Client: The site centers on a phenylalanine in a strand of the target, an HMA domain-containing protein from Bacillaceae.

The target sequence is: MEKTVLKAAGLTCEHCEERVKNALLSTDGVFAVAVSLEKASIEIQFDGSQATVEQLASTVEEQGYHIVGKSDSAV

The starting minibinder, 87 residues long, is: SSALEEAIRELKKLIELIKKGGMPEKKVEDLVNISNNIIESARKALRRGSTELIRKQIRKHVKLLKSMPVSEEIRRVAERLERLANQ

Predicted starting complex, target first:
Amino acid sequence: MEKTVLKAAGLTCEHCEERVKNALLSTDGVFAVAVSLEKASIEIQFDGSQATVEQLASTVEEQGYHIVGKSDSAV
Amino acid sequence: SSALEEAIRELKKLIELIKKGGMPEKKVEDLVNISNNIIESARKALRRGSTELIRKQIRKHVKLLKSMPVSEEIRRVAERLERLANQ
């Protein structure tokens, strides 16, 4: 089980959060998604054999947001 | 939906069992976080009436739990969750 944190420009409203969360959770291998509007971040728990960080970032960008940073969750 | 409310109760019970079960801390953290994420999604769905995404999340979580050596108590909760997701 892997985690990534995507930083996304333009992630500022509750409807945006819900749309991003739903798109990611519809992806095979994604198990949990936590969006922080305060931090402009999306934390994703996923199976690395089914999905890649690049695929997850592309899913977010398809919703109209620009990914400005990626990192593994250390916490 | 009474099925969605039951799923929330089962997920809360699952969290308690996982915390007690003596699993490695990383596995506990992962499974508890997944369970809480589903509970949050389910509470929103109670207002909106759509459950297809939550059913899919529950099925993924059950498949993950069945792939691990878990206690009989956890396995029974996972089976109840699976039945609820398939209603």

How do they meet?

Consultant: Every structure and binding verdict here comes from prediction, with nothing measured. That phenylalanine, target Phe31, lies against binder Ile34 from helix 2 and Lys60 and Leu64 from helix 3. To one side, binder Asp30 and Asn33 meet target Gln45, while binder Asn37 hydrogen-bonds to the backbone of target Val33. Along the target's neighboring helix, Asn22 and Leu25 receive binder Leu53, and Glu18 forms a salt bridge with binder Arg48.

Client: What does Leu53→Tyr do in the binder's helix 3?

Consultant: It is predicted to bind far worse than the start. Leucine rests against target Asn22 and Leu25, whereas the tyrosine design has no reliable placement on the target. The larger, rigid ring may fit this spot poorly.

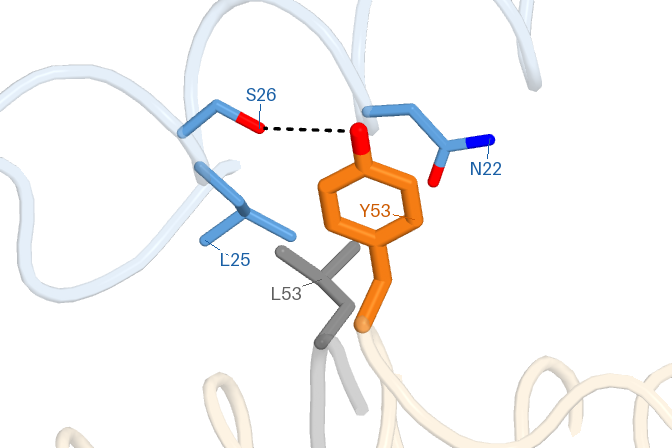
Leu53→Tyr beside target Asn22, Leu25 and Ser26, with the old side chain gray, the new one orange and target residues blue. Here and below, any dashes link polar atoms that lie close in one sampled model; the text counts only contacts that most of the models share.

Client: And Lys60→His, in the same helix?

Consultant: That is computed to be strongly unfavorable. Lysine hydrogen-bonds to the target backbone at Leu25, Thr27 and Val30 and leans on Phe31. With histidine, no convincing complex emerges. Its short ring probably cannot reach those backbone oxygens as a flexible chain can.

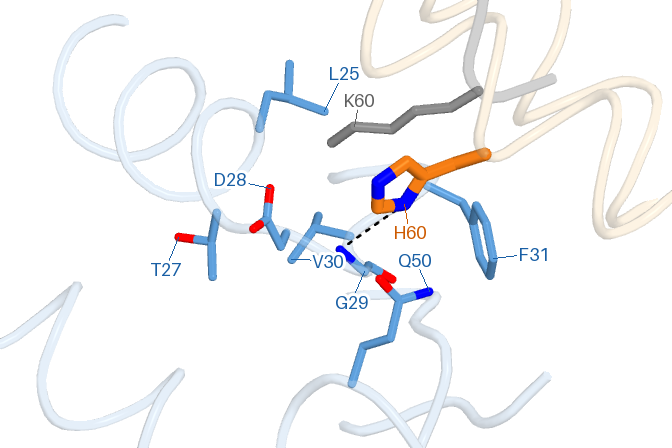
Lys60→His with target Leu25, Thr27, Val30 and Phe31.

Client: What about Glu40→Gln in helix 2?

Consultant: Predicted binding is about the same. Neither side chain keeps a steady hold on the target, so the charge seems to matter little. The starting design remains the current lead.

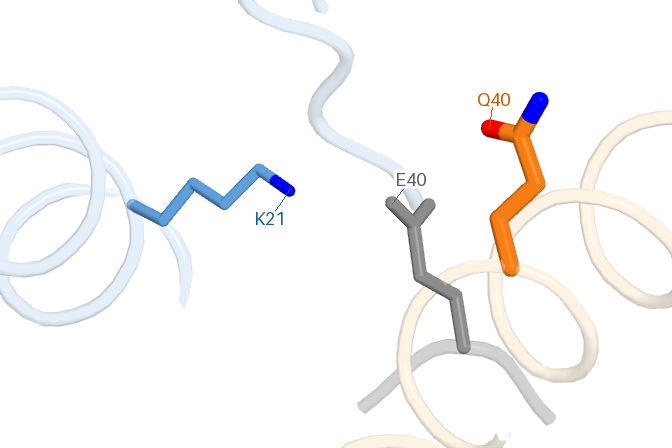
Glu40→Gln shown with target Lys21.

Client: How does Leu64→Ile in helix 3 fare?

Consultant: It underperforms in silico. Both isomers touch target Phe31, but binder Lys60 loses its contact with that ring, while binder Ile34 picks up target Met1. Branching closer to the backbone may disturb the packing around Phe31.

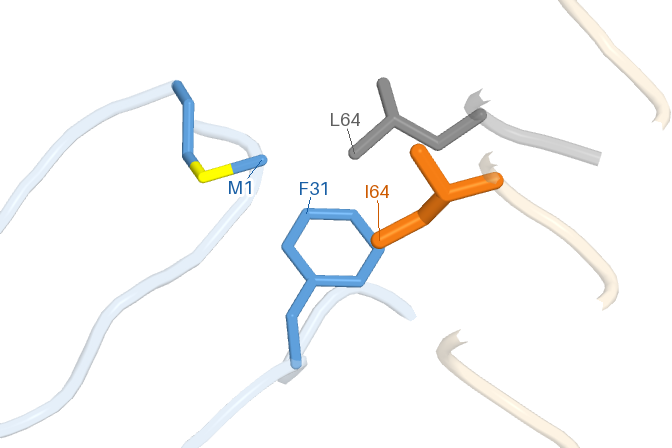
Leu64→Ile with target Met1 and Phe31.

Client: What happens with Asp30→Phe in helix 2?

Consultant: The computed effect is neutral, and it is not kept. Aspartate touches target Met1 and has a backbone hydrogen bond with Gln45. Phenylalanine lies against both without that bond, perhaps an even trade. Binder Leu53 also reaches target Ser26.

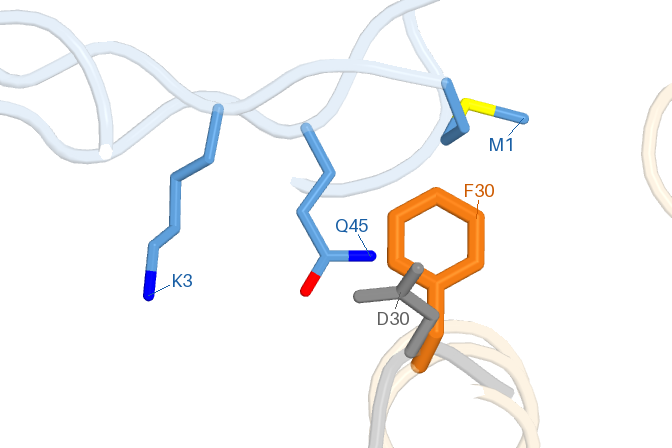
Asp30→Phe with target Met1, Lys3 and Gln45.

Client: And Asn33→Thr, a turn along?

Consultant: It comes out level in silico, so asparagine stays. Asn33 packs against and hydrogen-bonds to target Gln45; threonine only grazes Ala32 and Gln45. Binder Asp30 loses its backbone bond to Gln45 too, suggesting that these bonds contribute little.

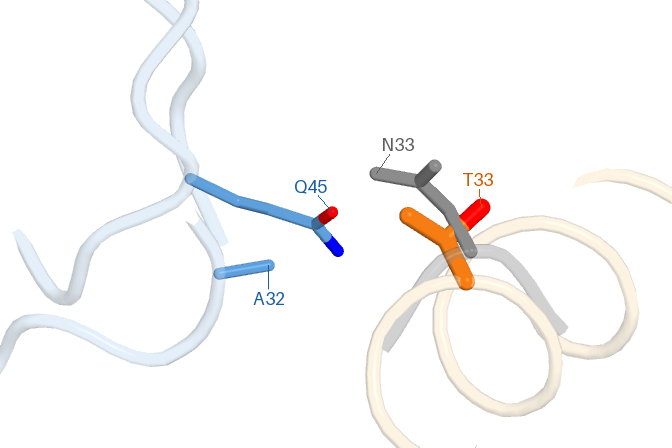
Asn33→Thr with target Ala32 and Gln45.

Client: What does Lys60→Arg do?

Consultant: It is predicted to bind better and becomes the current lead. Arginine retains the bonds to the target backbone at Leu25, Thr27 and Val30, still lies against Phe31, and adds a salt bridge to Asp28. Binder Ile34 also gains target Met1. The broad guanidinium group, rich in hydrogen-bond donors, plausibly suits this cluster of backbone oxygens.

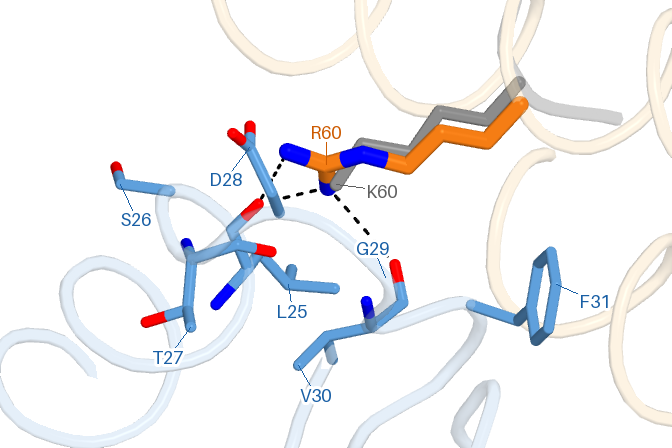
Lys60→Arg with the target stretch from Leu25 to Phe31.

Client: How about Met23→Leu in a loop, Asp30→Phe in helix 2 and His61→Phe in helix 3, together?

Consultant: This design outperforms the current lead in silico, and all three mutations carry forward. Where Asp30 touches only target Met1, Phe30 spreads across Met1, Glu2, Gln45 and Val75, with a backbone hydrogen bond to Gln45. Binder Leu64 replaces Ile34 against target Met1. Binder positions 23 and 61 make no lasting target contact before or after. The ring's wider footprint may help, but Asp30→Phe alone is neutral in the starting design, so no single mutation can take the credit.

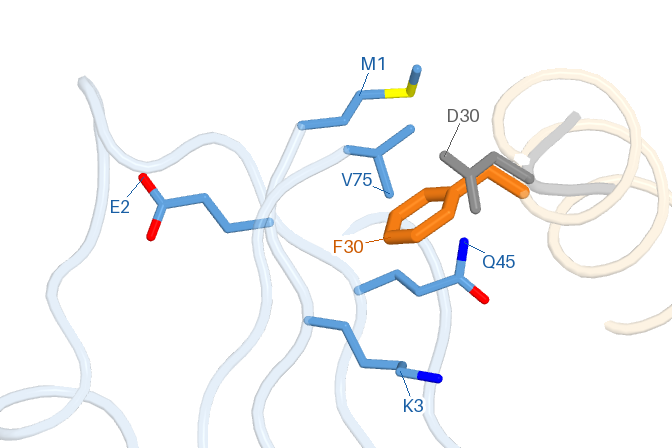
Asp30→Phe with target Met1, Glu2, Gln45 and Val75.

Client: What about Phe30→His, Asn33→Ser and Arg48→Phe, all in helix 2?

Consultant: The combination is predicted to bind far worse. It replaces the ring covering target Met1 and its neighbors, a hydrogen-bond partner of target Gln45, and the charge paired with target Glu18. No dependable arrangement of the complex results, and the mutations' separate effects cannot be untangled.

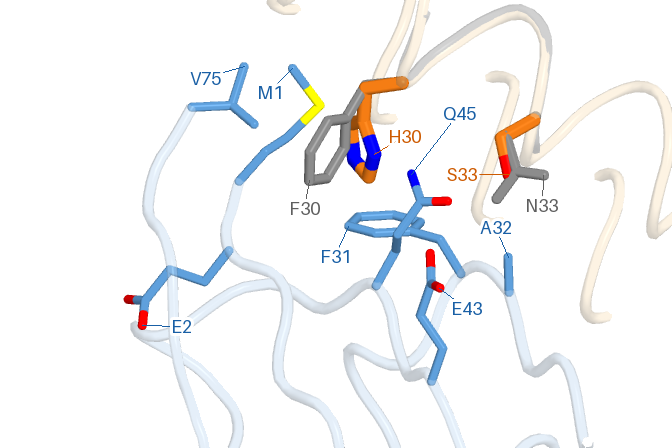
Phe30→His and Asn33→Ser laid onto the earlier design's pose, with target Met1, Phe31, Ala32 and Gln45.

Client: How does Leu53→Ala fare?

Consultant: It underperforms by a wide margin in silico. Leucine covers target Asn22 and Leu25, and with alanine the binder's placement becomes uncertain. A methyl group is probably too small to supply that packing.

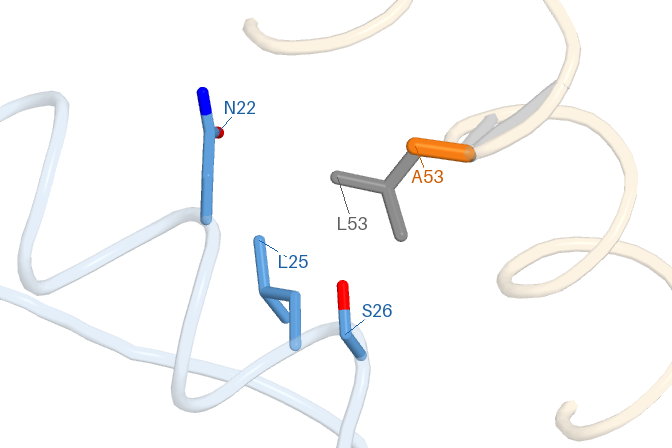
Leu53→Ala laid onto the earlier design's pose, with target Asn22, Leu25 and Ser26.

Client: And Leu53→Tyr on the current lead?

Consultant: It is again computed to be strongly unfavorable. Leucine's fit against target Asn22 and Leu25 gives way to a complex with no trustworthy geometry. Since both a smaller and a larger residue fare badly, the spot appears to select for size and shape.

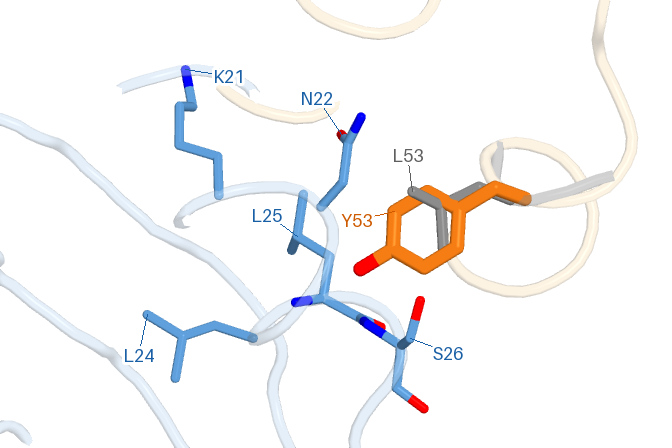
Leu53→Tyr laid onto the earlier design's pose, with target Lys21, Asn22, Leu25 and Ser26.

Client: What comes of Ile34→Val and Asn37→Phe in helix 2, combined with Arg60→Lys?

Consultant: Predicted binding hardly moves, and none is kept. Val34 holds target Phe31 and adds Gln45. Phe37 gives up asparagine's bond to the target Val33 backbone but lies across Leu25, Ala32 and Val33. Lys60 lacks arginine's bond to target Thr27. Elsewhere, binder Lys26, Lys27 and Phe30 gain packing, while Phe30 loses its backbone bond and Leu53 leaves target Asn22 and Leu25. Gains and losses may cancel.

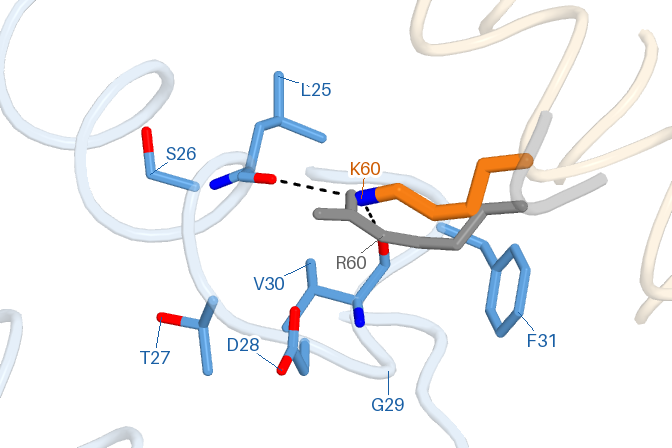
Arg60→Lys with target Leu25, Thr27, Val30 and Phe31.

Client: And Arg60→Gln alone?

Consultant: It ties with the current lead in silico, so arginine stays. Glutamine bonds to the target backbone at Gly29 and Val30, instead of Leu25, Thr27 and Val30, and still touches Phe31. Binder Lys56 gains a salt bridge to target Asp28, and binder Leu53 reaches target Ser26, which may compensate. A flexible hydrogen-bond donor at position 60 can apparently serve without a charge.

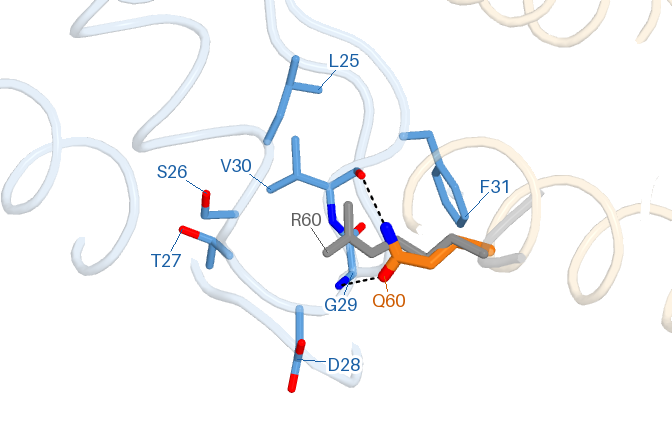
Arg60→Gln with target Asp28, Gly29, Val30 and Phe31.

Client: What does Lys27→Glu do in helix 2?

Consultant: It is computed to be favorable and joins the current lead. Lysine only brushes target Met1 and Val75, whereas glutamate settles against both. Binder Gln57 also gains a hydrogen bond to the backbone of target Phe31. Closer seating may explain the gain; no new salt bridge appears, so the role of the reversed charge is unclear.

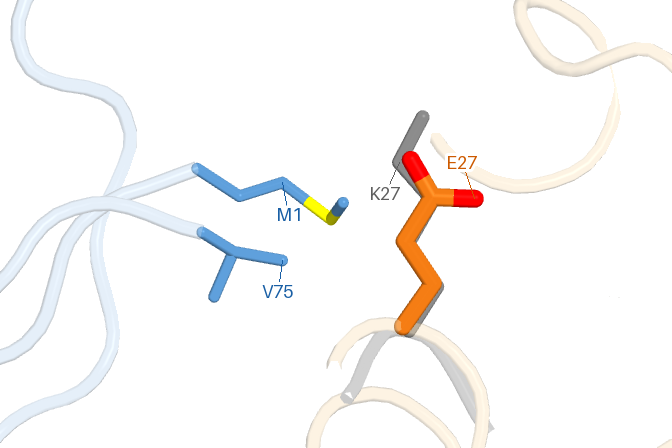
Lys27→Glu with target Met1 and Val75.

Client: How about Ser41→Asn, farther along that helix?

Consultant: This design is predicted to bind better and takes over as the current lead. Serine has no consistent partner on the target, while asparagine hydrogen-bonds to target Lys21. The longer side chain likely brings an accepting oxygen within reach of the lysine's amino group.

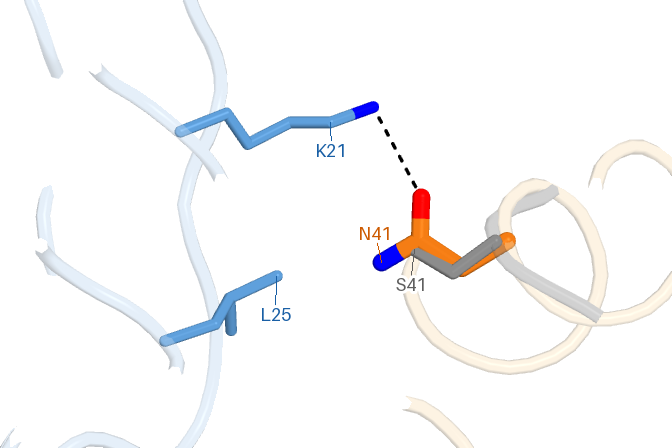
Ser41→Asn with target Lys21 and Leu25.

Client: What happens with Phe30→Met?

Consultant: It underperforms in silico. Phenylalanine spans target Met1, Glu2, Phe31, Gln45 and Val75, with a backbone bond to Gln45; methionine retains only Met1. Binder Glu27 also loses target Met1 and Val75, and binder Met68, in a loop, loses Met1. By this stage the broad ring seems to support the surrounding packing in a way a slim, flexible chain does not.

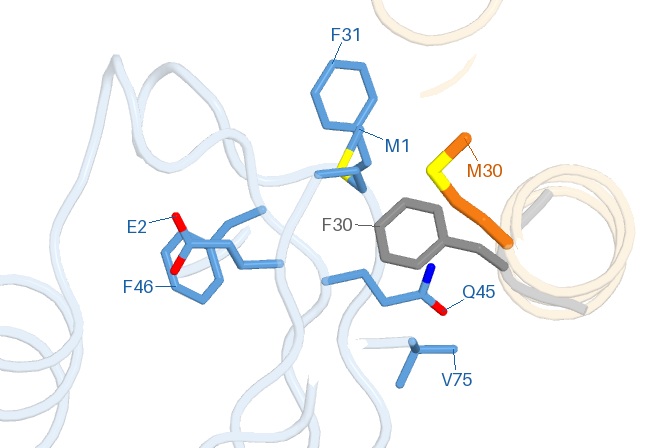
Phe30→Met with target Met1, Glu2, Phe31, Gln45 and Val75.

Client: And Leu53→Ala on the current lead?

Consultant: It is predicted to bind far worse. Leucine sits against target Asn22, Leu25 and Ser26, while alanine scarcely reaches Asn22. Distant contacts go too, between binder Glu27 and target Val75 and between binder Met68 and target Met1. That suggests Leu53 helps seat the whole binder.

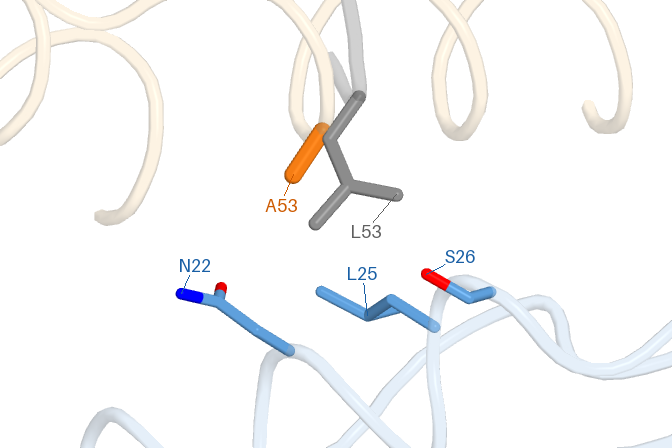
Leu53→Ala with target Asn22, Leu25 and Ser26.

Client: Which design is best overall?

Consultant: The one carrying Met23→Leu, Lys27→Glu, Asp30→Phe, Ser41→Asn, Lys60→Arg and His61→Phe. It is predicted to bind far better than the start, with a confidently modelled interface.

Its sequence is: SSALEEAIRELKKLIELIKKGGLPEKEVEFLVNISNNIIENARKALRRGSTELIRKQIRRFVKLLKSMPVSEEIRRVAERLERLANQ

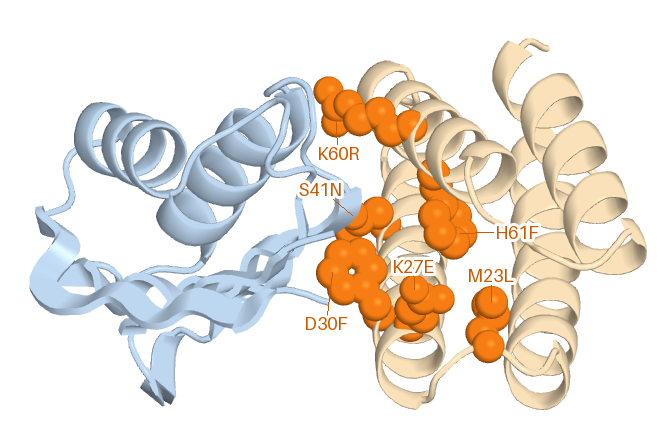
The whole final complex, with the target pale blue, the binder pale orange and side chains that differ from the start as orange spheres.

Client: So what does this target want from a binder?

Consultant: On binder helix 3, the predictions favor leucine at 53 against target Asn22, Leu25 and Ser26. At binder position 60 they favor a long, flexible donor for the target backbone between Leu25 and Val30. Arginine is the one retained, although its salt bridge to target Asp28 does not persist and glutamine does about as well. Binder Leu64 and Ile34 supply nonpolar packing around target Phe31.

On helix 2, they favor phenylalanine at 30 together with glutamate at 27, covering target Met1 and Val75, and asparagine at 41 to reach target Lys21. Binder Asn37 and Arg48 keep their links to target Val33 and Glu18, though neither is varied alone. Binder positions 33 and 40 tolerate the mild single changes tried.

The computed outcomes argue against alanine or tyrosine at 53, histidine at 60, isoleucine at 64, methionine in place of the ring at 30, and the combination of His30, Ser33 and Phe48.